Edits to an antibody Fv against a Bacteroidales glutamyl-tRNA amidotransferase

The target was glutamyl-tRNA amidotransferase from Bacteroidales, possibly a single domain of it.

Target sequence: MSLEQQISKGIMEAMKAKDTVRLSALRNAKKYIIEAKTAGPEIAELPDADVLKIISKLAKQGADSAAIFTEQNRADLASEELAQVAVYQEFLPKQLTPEELTAEVKAVIAEVGATSMKEMGKVMGVASKKLAGRADGKDISAKVKELLS

Starting Fv, numbered sequentially along each chain: VH: EVQLQESGPSLVKPSQTLSLTCSVTGDSITRGWWSWIRKFPGNKLEYMGYINLFGSAYYHPSLKSRISITRDTSKNQHYLQLSSVTTEDTATYYCANDDFDYWGEGTLVTVSA VL: DIVLTQSPATLSVTPGDSVSLSCRASQSVDGFLHWYQQKSHESPRLLIKYVTELMSGIPSRFSGSGSGTDFTLSINSVETEDFGMYFCQQDDSLPRTFGGGTKLEIK

Predicted complex (target, then binder):
């Protein structure tokens, strides 16, 4: 079953279960899948890789929006965004925890033999390849800076 | 509570550009899709298009050459522009949120010489 | 575009009658079919989402059924406040489309 089909089935299951958070998140994902299918020549089904890119972008946008709503003292809206982000994350490759990210970056620093910020470019080149899809590039960069300084 | 309100001219001459504003309170226009719908005389509804949470717009293919939907996130407003109008564009124009559970009051726009 | 064909165009009934309004899609919309009511001089009001889900505050005399391409809105014992236009709407594909509407009017 394709990921697009799983999302459509998940909407129906969430509707029957009265799971409003899951319904909202999955319906939102389907909206952007449909948008992508009509952006150029019409296609019948979006490849799973493209569906995952959409879901990842929605998760990141939701997290960013929650931070903004928190700064605006709108905890109600921030909570709604974070609840949807949790649903999106069920479809994504498991992300590294801060502790796991630290361990992975330390291993890359040791592999490269880096001792200072002078070597950040070498560390980032290796770390970005090794950790692709499991951590945000900004989080990798921040961790490398933290550990080399 | 989400509230939407349309504003703009009620009379537009043929060949001019129709410009409407949707003002939103109670939610951020950076969340979800924000849509324009119009109702013609005779009770026909037409989905015109939307602006998505990323600021990109979708337009009904029949309107694509004449329509523009934009936003100003600092004012929490989104905008409809429809160029080269004819009397066939006379309609009540609504803005609505993503799931169409909140609609503006609608504004009648008459295109007449 | 997915065409939604509503029938009949007009239903003339007496309060207390039970009615069924039809919406037929030109292709399957799965469960992504919704129903709206619009009274004179008002904005559309969402009644039912996803074929059968009655919205909060909508009277239980309204119900929806159907699947695939054939959908029905039912009103059990029509009340005077129910007269107006009824539209179905699909969002399974872009553009989102509405049916032509059914006018429910007093006989």
């Amino acid at each position: 079953m394709s990921l697009e089909q799983q999302i459509s089935k998940g909407i129906m299951e969430a509707m029957k279960a009265k799971d409003t958070v899951r319904l909202s998140a999955l319906r939102n994902a389907k909206k952007y899948i449909i948008e992508a299918k009509t952006a150029g020549p019409e296609i019948a089904e979006l490849p799973d890789a493209d569906v995952l890119k959409i879901i990842s972008k929605l998760a990141k946008q939701g997290a960013d929006s929650a931070a903004i709503f928190t700064e605006q003292n709108r905890a109600d809206l921030a909570s709604e965004e974070l609840a949807q982000v949790a649903v999106y994350q069920e479809f994504l490759p498991k992300q590294l925890t801060p502790e796991e990210l630290t361990a992975e970056v330390k291993a890359v620093i040791a592999e490269v033999g880096a001792t200072s910020m002078k070597e950040m470019g070498k560390v980032m080149g290796v770390a970005s390849k090794k950790l692709a899809g499991r951590a945000d590039g900004k989080d990798i960069s921040a961790k490398v800076k933290e550990l080399l300084s | 509570e989400v509230q939407l309100q349309e504003s703009g001219p009620s009379l537009v001459k043929p060949s001019q550009t129709l410009s409407l504003t949707c003002s939103v309170t109670g939610d951020s226009i950076t969340r979800g899709w924000w849509s324009w719908i119009r109702k013609f005389p005779g009770n026909k509804l037409e989905y015109m298009g939307y602006i998505n949470l990323f600021g990109s717009a979708y337009y009904h293919p029949s309107l694509k050459s004449r329509i523009s939907i934009t936003r100003d996130t600092s004012k929490n407003q989104h905008y409809l522009q429809l160029s080269s109008v004819t009397t066939e564009d006379t309609a009540t124009y609504y803005c609505a949120n993503d799931d169409f559970d909140y609609w503006g009051e609608g504004t009648l726009v008459t295109v007449s010489a | 575009d997915i065409v939604l064909t509503q029938s009949p165009a007009t239903l003339s009934v007496t309060p207390g009658d039970s009615v069924s309004l039809s919406c037929r899609a030109s292709q399957s919309v799965d469960g992504f079919l919704h129903w709206y009511q619009q009274k004179s001089h008002e904005s559309p009001r969402l009644l039912i989402k996803y074929v059968t889900e009655l919205m909060s505050g909508i009277p239980s005399r309204f119900s929806g059924s159907g699947s695939g391409t054939d959908f029905t809105l039912s009103i059990n014992s029509v009340e005077t406040e129910d007269f107006g236009m009824y539209f179905c709407q699909q969002d399974d594909s872009l553009p989102r489309t509405f049916g032509g509407g059914t006018k429910l009017e007093i006989k």

All structures and outcomes described here were predicted by computation, and none was measured.

The first mutant combined light F32E and light H34D, and its binding was expected to decrease relative to the starting design. Light F32, in CDR-L1, had rested against target I11, M12 and K30, whereas the glutamate only grazed K30. Light position 34 made no stable contact with either side chain. A new salt bridge from light D30 to target K30 apparently could not replace the lost hydrophobic packing, although either edit may have contributed.

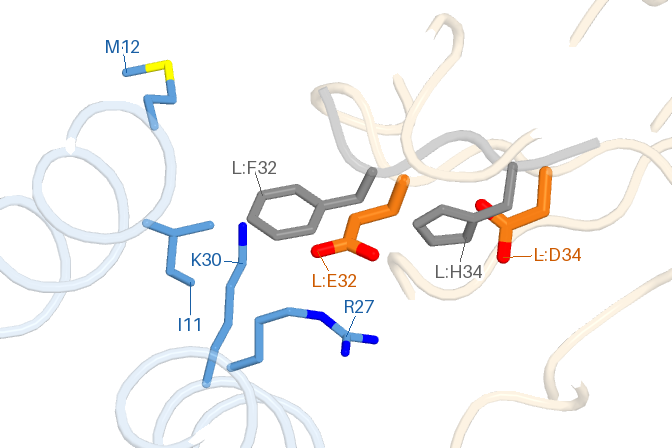
Light F32E and H34D, with old side chains in gray, new ones in orange, and target I11, M12, R27 and K30 in blue. Only one of the repeated predictions is pictured each time, with dashes for its possible hydrogen bonds; the text counts only contacts that most of the models share.

Introduced into CDR-H3, heavy D99I gave a lower predicted affinity. The aspartate had formed a salt bridge with target R27, while isoleucine could only lie against it. Heavy D98 picked up a bridge to R27, but heavy W33 lost its hydrogen bond to target Y32 and heavy L53 its contact with target Q61. The arginine appeared to favor an acidic partner at this position.

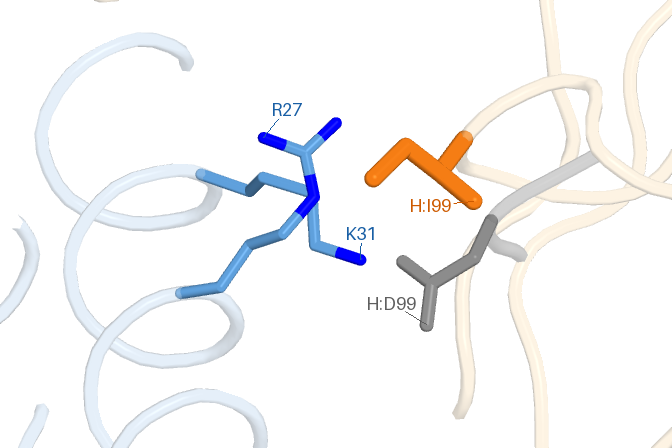
Heavy D99I beside target R27 and K31.

Predicted affinity after heavy L53W and heavy D99Y was greatly reduced. Heavy L53, in CDR-H2, had touched target Y32 and Q61 and made a backbone hydrogen bond to Y32, while heavy D99 had paired with target R27. The mutant could not be placed reliably on the target, so its contacts were unknown. Crowding by the larger rings and loss of the charge were both plausible causes.

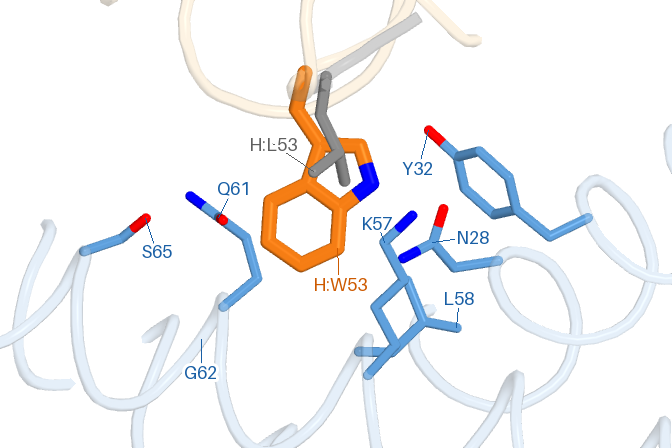
Heavy L53W, laid onto the earlier design's pose, among target residues including N28, Y32, L58 and Q61.

The mutant carrying heavy Y58F and light L94I was modelled to engage the target less strongly than the running best. Heavy Y58, in CDR-H2, had only brushed target T38, and the phenylalanine settled against target E35. Light L94, in CDR-L3, had spanned target I34 and T38, whereas isoleucine met I34 and E35. Branching nearer the backbone may have spoiled the fit to T38, but this mutant did not separate the edits.

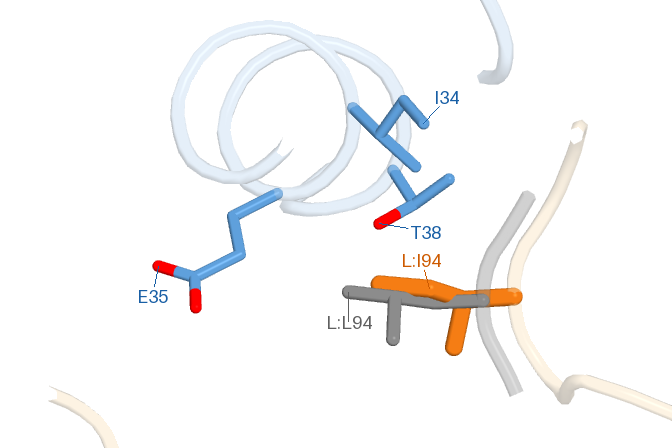
Light L94I with target I34, E35 and T38.

With light F32Y, binding was expected to fall below that of the running best. The ring kept its contact with target K30 but left I11 and M12. Light Y50 lost its contact with target M15 and its hydrogen bond to R27, and light D92 lost its salt bridge to target K30, although light E53 gained one to R27. The added hydroxyl seemed poorly suited to this nonpolar patch and may have shifted the neighboring loops.

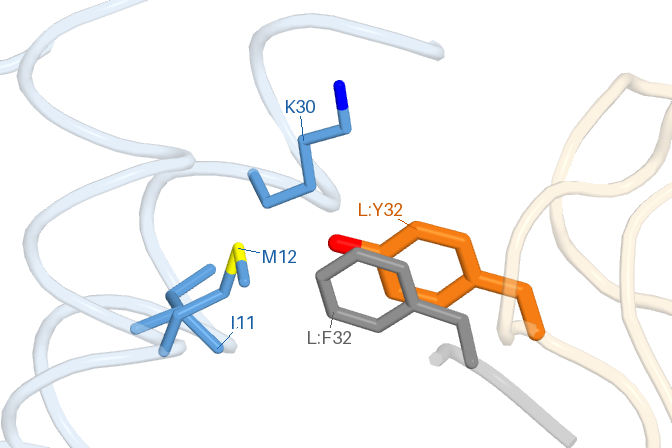
Light F32Y with target I11, M12 and K30.

Introduced together, heavy W33V and heavy F54R severely compromised the predicted affinity. Heavy W33, in CDR-H1, had lain against target K31 and Y32 and hydrogen-bonded to the latter, while heavy F54, in CDR-H2, had covered target Y32, K57 and Q61. No dependable arrangement of the complex emerged. Removing both rings around Y32 could have explained this, as could placing a positive charge near K57.

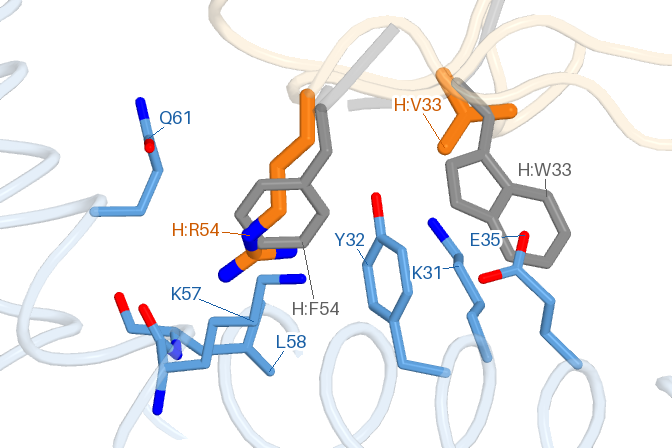
Heavy W33V and F54R, laid onto the earlier design's pose, with target residues including K31, Y32, K57 and Q61.

Computed affinity after heavy G26E and heavy N52I was far lower. Heavy G26, in CDR-H1, had made no lasting target contact, but heavy N52, in CDR-H2, had touched target Y32 and hydrogen-bonded to E35. The mutant's binding geometry was too uncertain to interpret. Isoleucine could not have supplied that bond, though replacing the glycine might also have strained its loop.

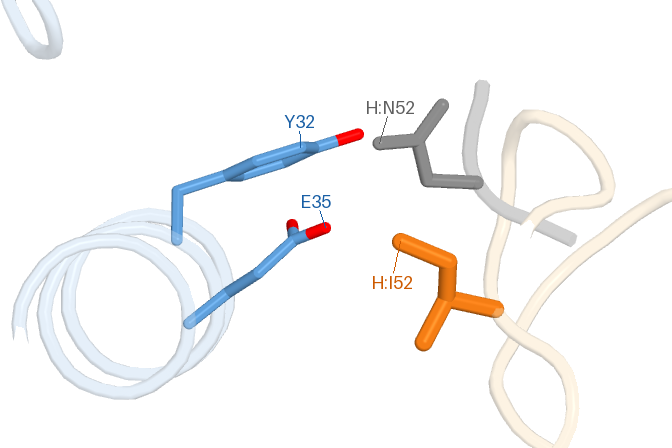
Heavy N52I beside target Y32 and E35.

The mutant carrying light V51A and light S93A was predicted to engage the target more strongly than the running best, and both edits were carried forward. Light position 51, in CDR-L2, had no stable target contact before or after, and light position 93, in CDR-L3, continued to skim target I34. The only other change was that light Y50 ceased to pack against target R27. The contacts did not explain the gain, and neither edit could be credited alone.

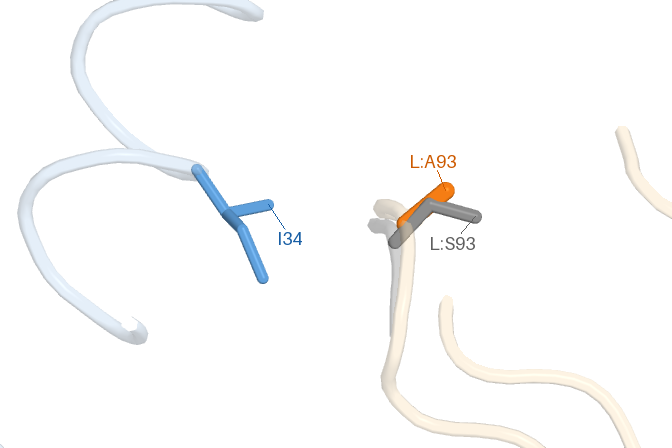
Light S93A beside target I34.

Once heavy R31S and heavy D98N were added to this new running best, binding was expected to decrease sharply. Heavy R31, in CDR-H1, had leaned on target F69 and formed salt bridges with E80 and E81. Heavy D98, in CDR-H3, had lain against target K31 and paired with its charge. The mutant found no trustworthy placement, which suggested that at least one of these charged sites helped to anchor the Fv.

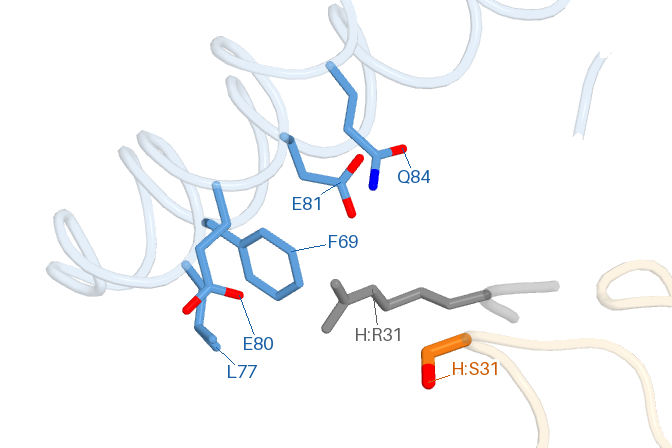
Heavy R31S with target F69, L77, E80, E81 and Q84.

Introduced into CDR-H2, heavy N52R and heavy F54I roughly conserved the predicted affinity, and they were not retained. The arginine stayed against target Y32 and replaced the hydrogen bond to E35 with a salt bridge. The isoleucine gave up the phenylalanine's contacts with target Y32, K57, L58 and Q61. Heavy W33 and L53 also lost their hydrogen bonds to Y32, and L53 its packing there, while W33 reached target E35 and heavy D99 bridged to target K31. The new charge pairs may have offset the looser hold on Y32.

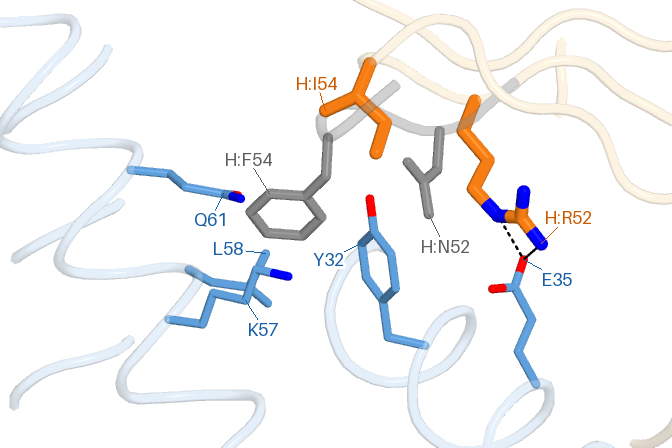
Heavy N52R and F54I with target Y32, E35, K57, L58 and Q61.

Predicted affinity after light L94V was greatly reduced. The shorter side chain still met target I34 but no longer reached T38. Heavy N52 lost its hydrogen bond to target E35 and heavy L53 its contact with Q61, while heavy Y50 and Y58 came against E35 and heavy D98 paired with target R27. Valine and isoleucine had now both lost T38, suggesting that leucine's length and branching mattered beyond its hydrophobicity.

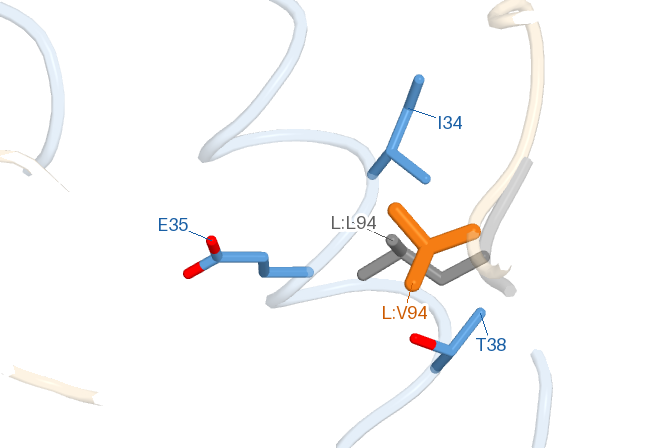
Light L94V with target I34, E35 and T38.

The light F32W mutant was computed to engage the target less strongly than the running best. Phenylalanine had contacted target S8, I11, M12 and K30. Tryptophan kept all but M12, and the salt bridge from light D92 to K30 disappeared. Tyrosine had also cost both of these contacts, so the site appeared to fit a phenyl ring better than a larger or more polar one.

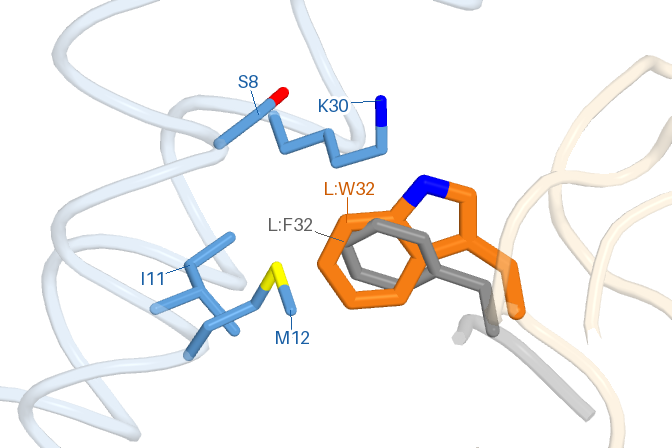
Light F32W with target S8, I11, M12 and K30.

With light R96M, binding was expected to stay about level, and the running best was unchanged. This CDR-L3 arginine had made only glancing contact with target K31, and methionine made no persistent contact at all. Heavy W33 and Y50 gained packing against target E35. Removing a positive charge near a lysine might have helped, but the position seemed to contribute little either way.

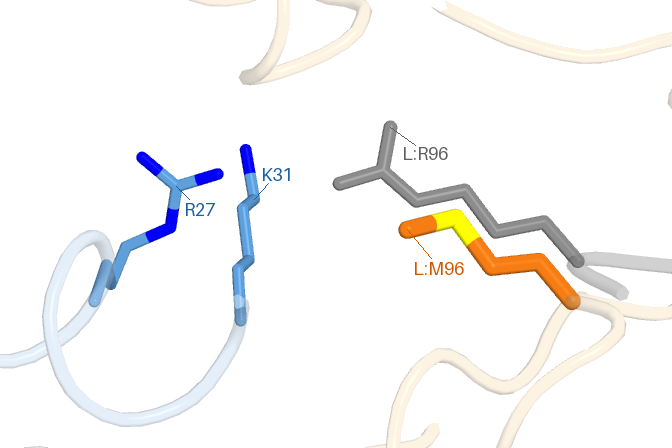
Light R96M beside target R27 and K31.

Introduced together, light G31I and light Y50N compromised the modelled affinity. In CDR-L1, isoleucine reached target M12 and M15, where glycine had scarcely met M12. In CDR-L2, the tyrosine had covered target I11, M12, M15 and L23 and hydrogen-bonded to R27, whereas asparagine retained only M15. Light F32 lost M12 and light E53 lost M15, though heavy D99 gained a bridge to target K31. Loss of the broad ring was a likely cause, but the isoleucine may also have displaced its neighbors.

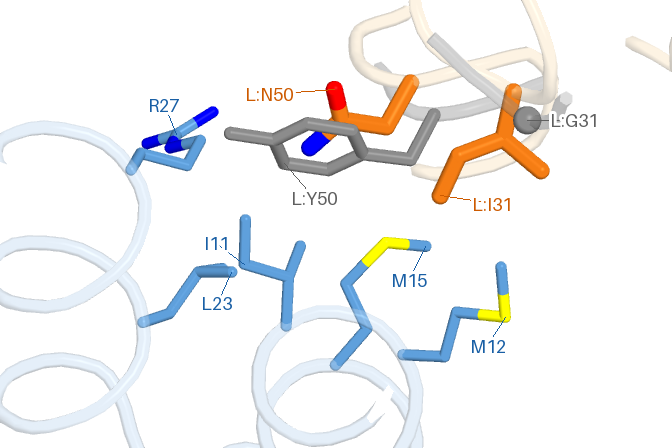
Light G31I and Y50N with target I11, M12, M15, L23 and R27.

Predicted affinity after heavy Y58F alone was essentially unchanged, and the edit was not kept. Phenylalanine sat against target T38, which tyrosine had only brushed, so the hydroxyl appeared dispensable. This pointed to light L94I as the likelier cause of the earlier decline with both edits, although the background sequence had since changed.

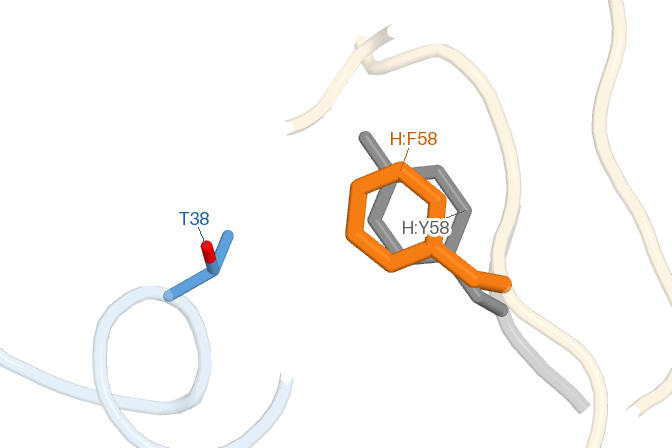
Heavy Y58F beside target T38.

The heavy W33F mutant was predicted to engage the target more strongly than the running best, and it took that place. The smaller ring remained against target K31 and Y32 but gave up the hydrogen bond to Y32. New salt bridges joined heavy D99 to target K31 and heavy D101 to target R27. Heavy L53 exchanged target Q61 for N28, while heavy F54 lost its packing against target L58 and heavy D98 against K31. A compact ring may have preserved the useful aromatic contact while letting the acidic CDR-H3 settle against the basic residues.

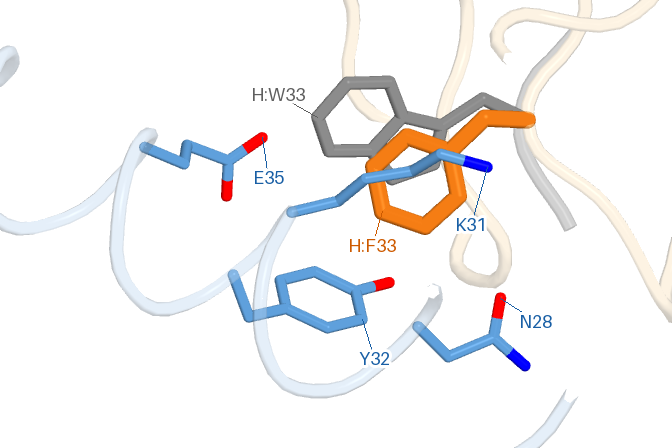
Heavy W33F with target N28, K31, Y32 and E35.

The best design overall carried heavy W33F, light V51A and light S93A. It was predicted to bind far better than the starting Fv, with a confidently modelled interface.

Final sequence: VH: EVQLQESGPSLVKPSQTLSLTCSVTGDSITRGFWSWIRKFPGNKLEYMGYINLFGSAYYHPSLKSRISITRDTSKNQHYLQLSSVTTEDTATYYCANDDFDYWGEGTLVTVSA VL: DIVLTQSPATLSVTPGDSVSLSCRASQSVDGFLHWYQQKSHESPRLLIKYATELMSGIPSRFSGSGSGTDFTLSINSVETEDFGMYFCQQDDALPRTFGGGTKLEIK

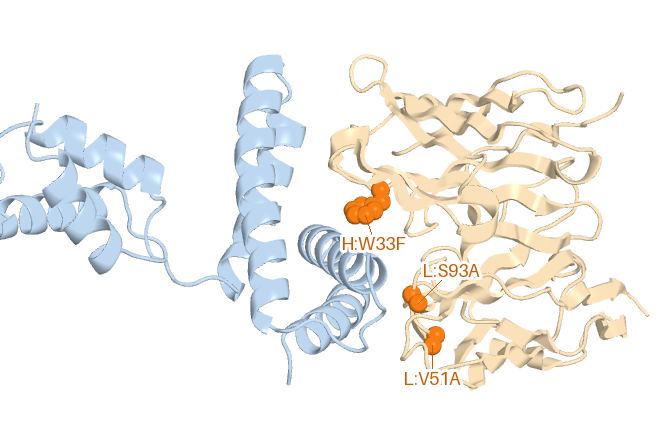
The whole final complex, with the target in pale blue, the binder in pale orange, and side chains that differ from the start as orange spheres.

Taken together, the predictions favored a binder that matched the charges on the target's helices. Heavy R31 faced target E80 and E81, heavy D99 paired with target R27 and K31, heavy D101 with R27, and light D92 with target K30. Target E35 took hydrogen bonds from heavy Y50 and N52, and arginine, also a donor, was tolerated at heavy 52 alongside F54I.

For packing, the predictions favored phenylalanine at light 32 and tyrosine at light 50 over the patch around target I11, M12 and M15, and leucine at light 94 across target I34 and T38. Around target Y32, they preferred phenylalanine to tryptophan at heavy 33, with heavy L53 and F54 alongside. Heavy 58 and light 96 tolerated the single edits tried, and alanines at light 51 and 93 were favored as a pair for no evident reason. The predictions disfavored larger or more polar rings at light 32, beta-branched residues at light 94, and uncharged replacements for heavy D99. On the less certain evidence of paired edits, they also disfavored removing both rings at heavy 33 and 54, neutralizing heavy R31 and D98 together, or placing a nonpolar side chain at heavy 52.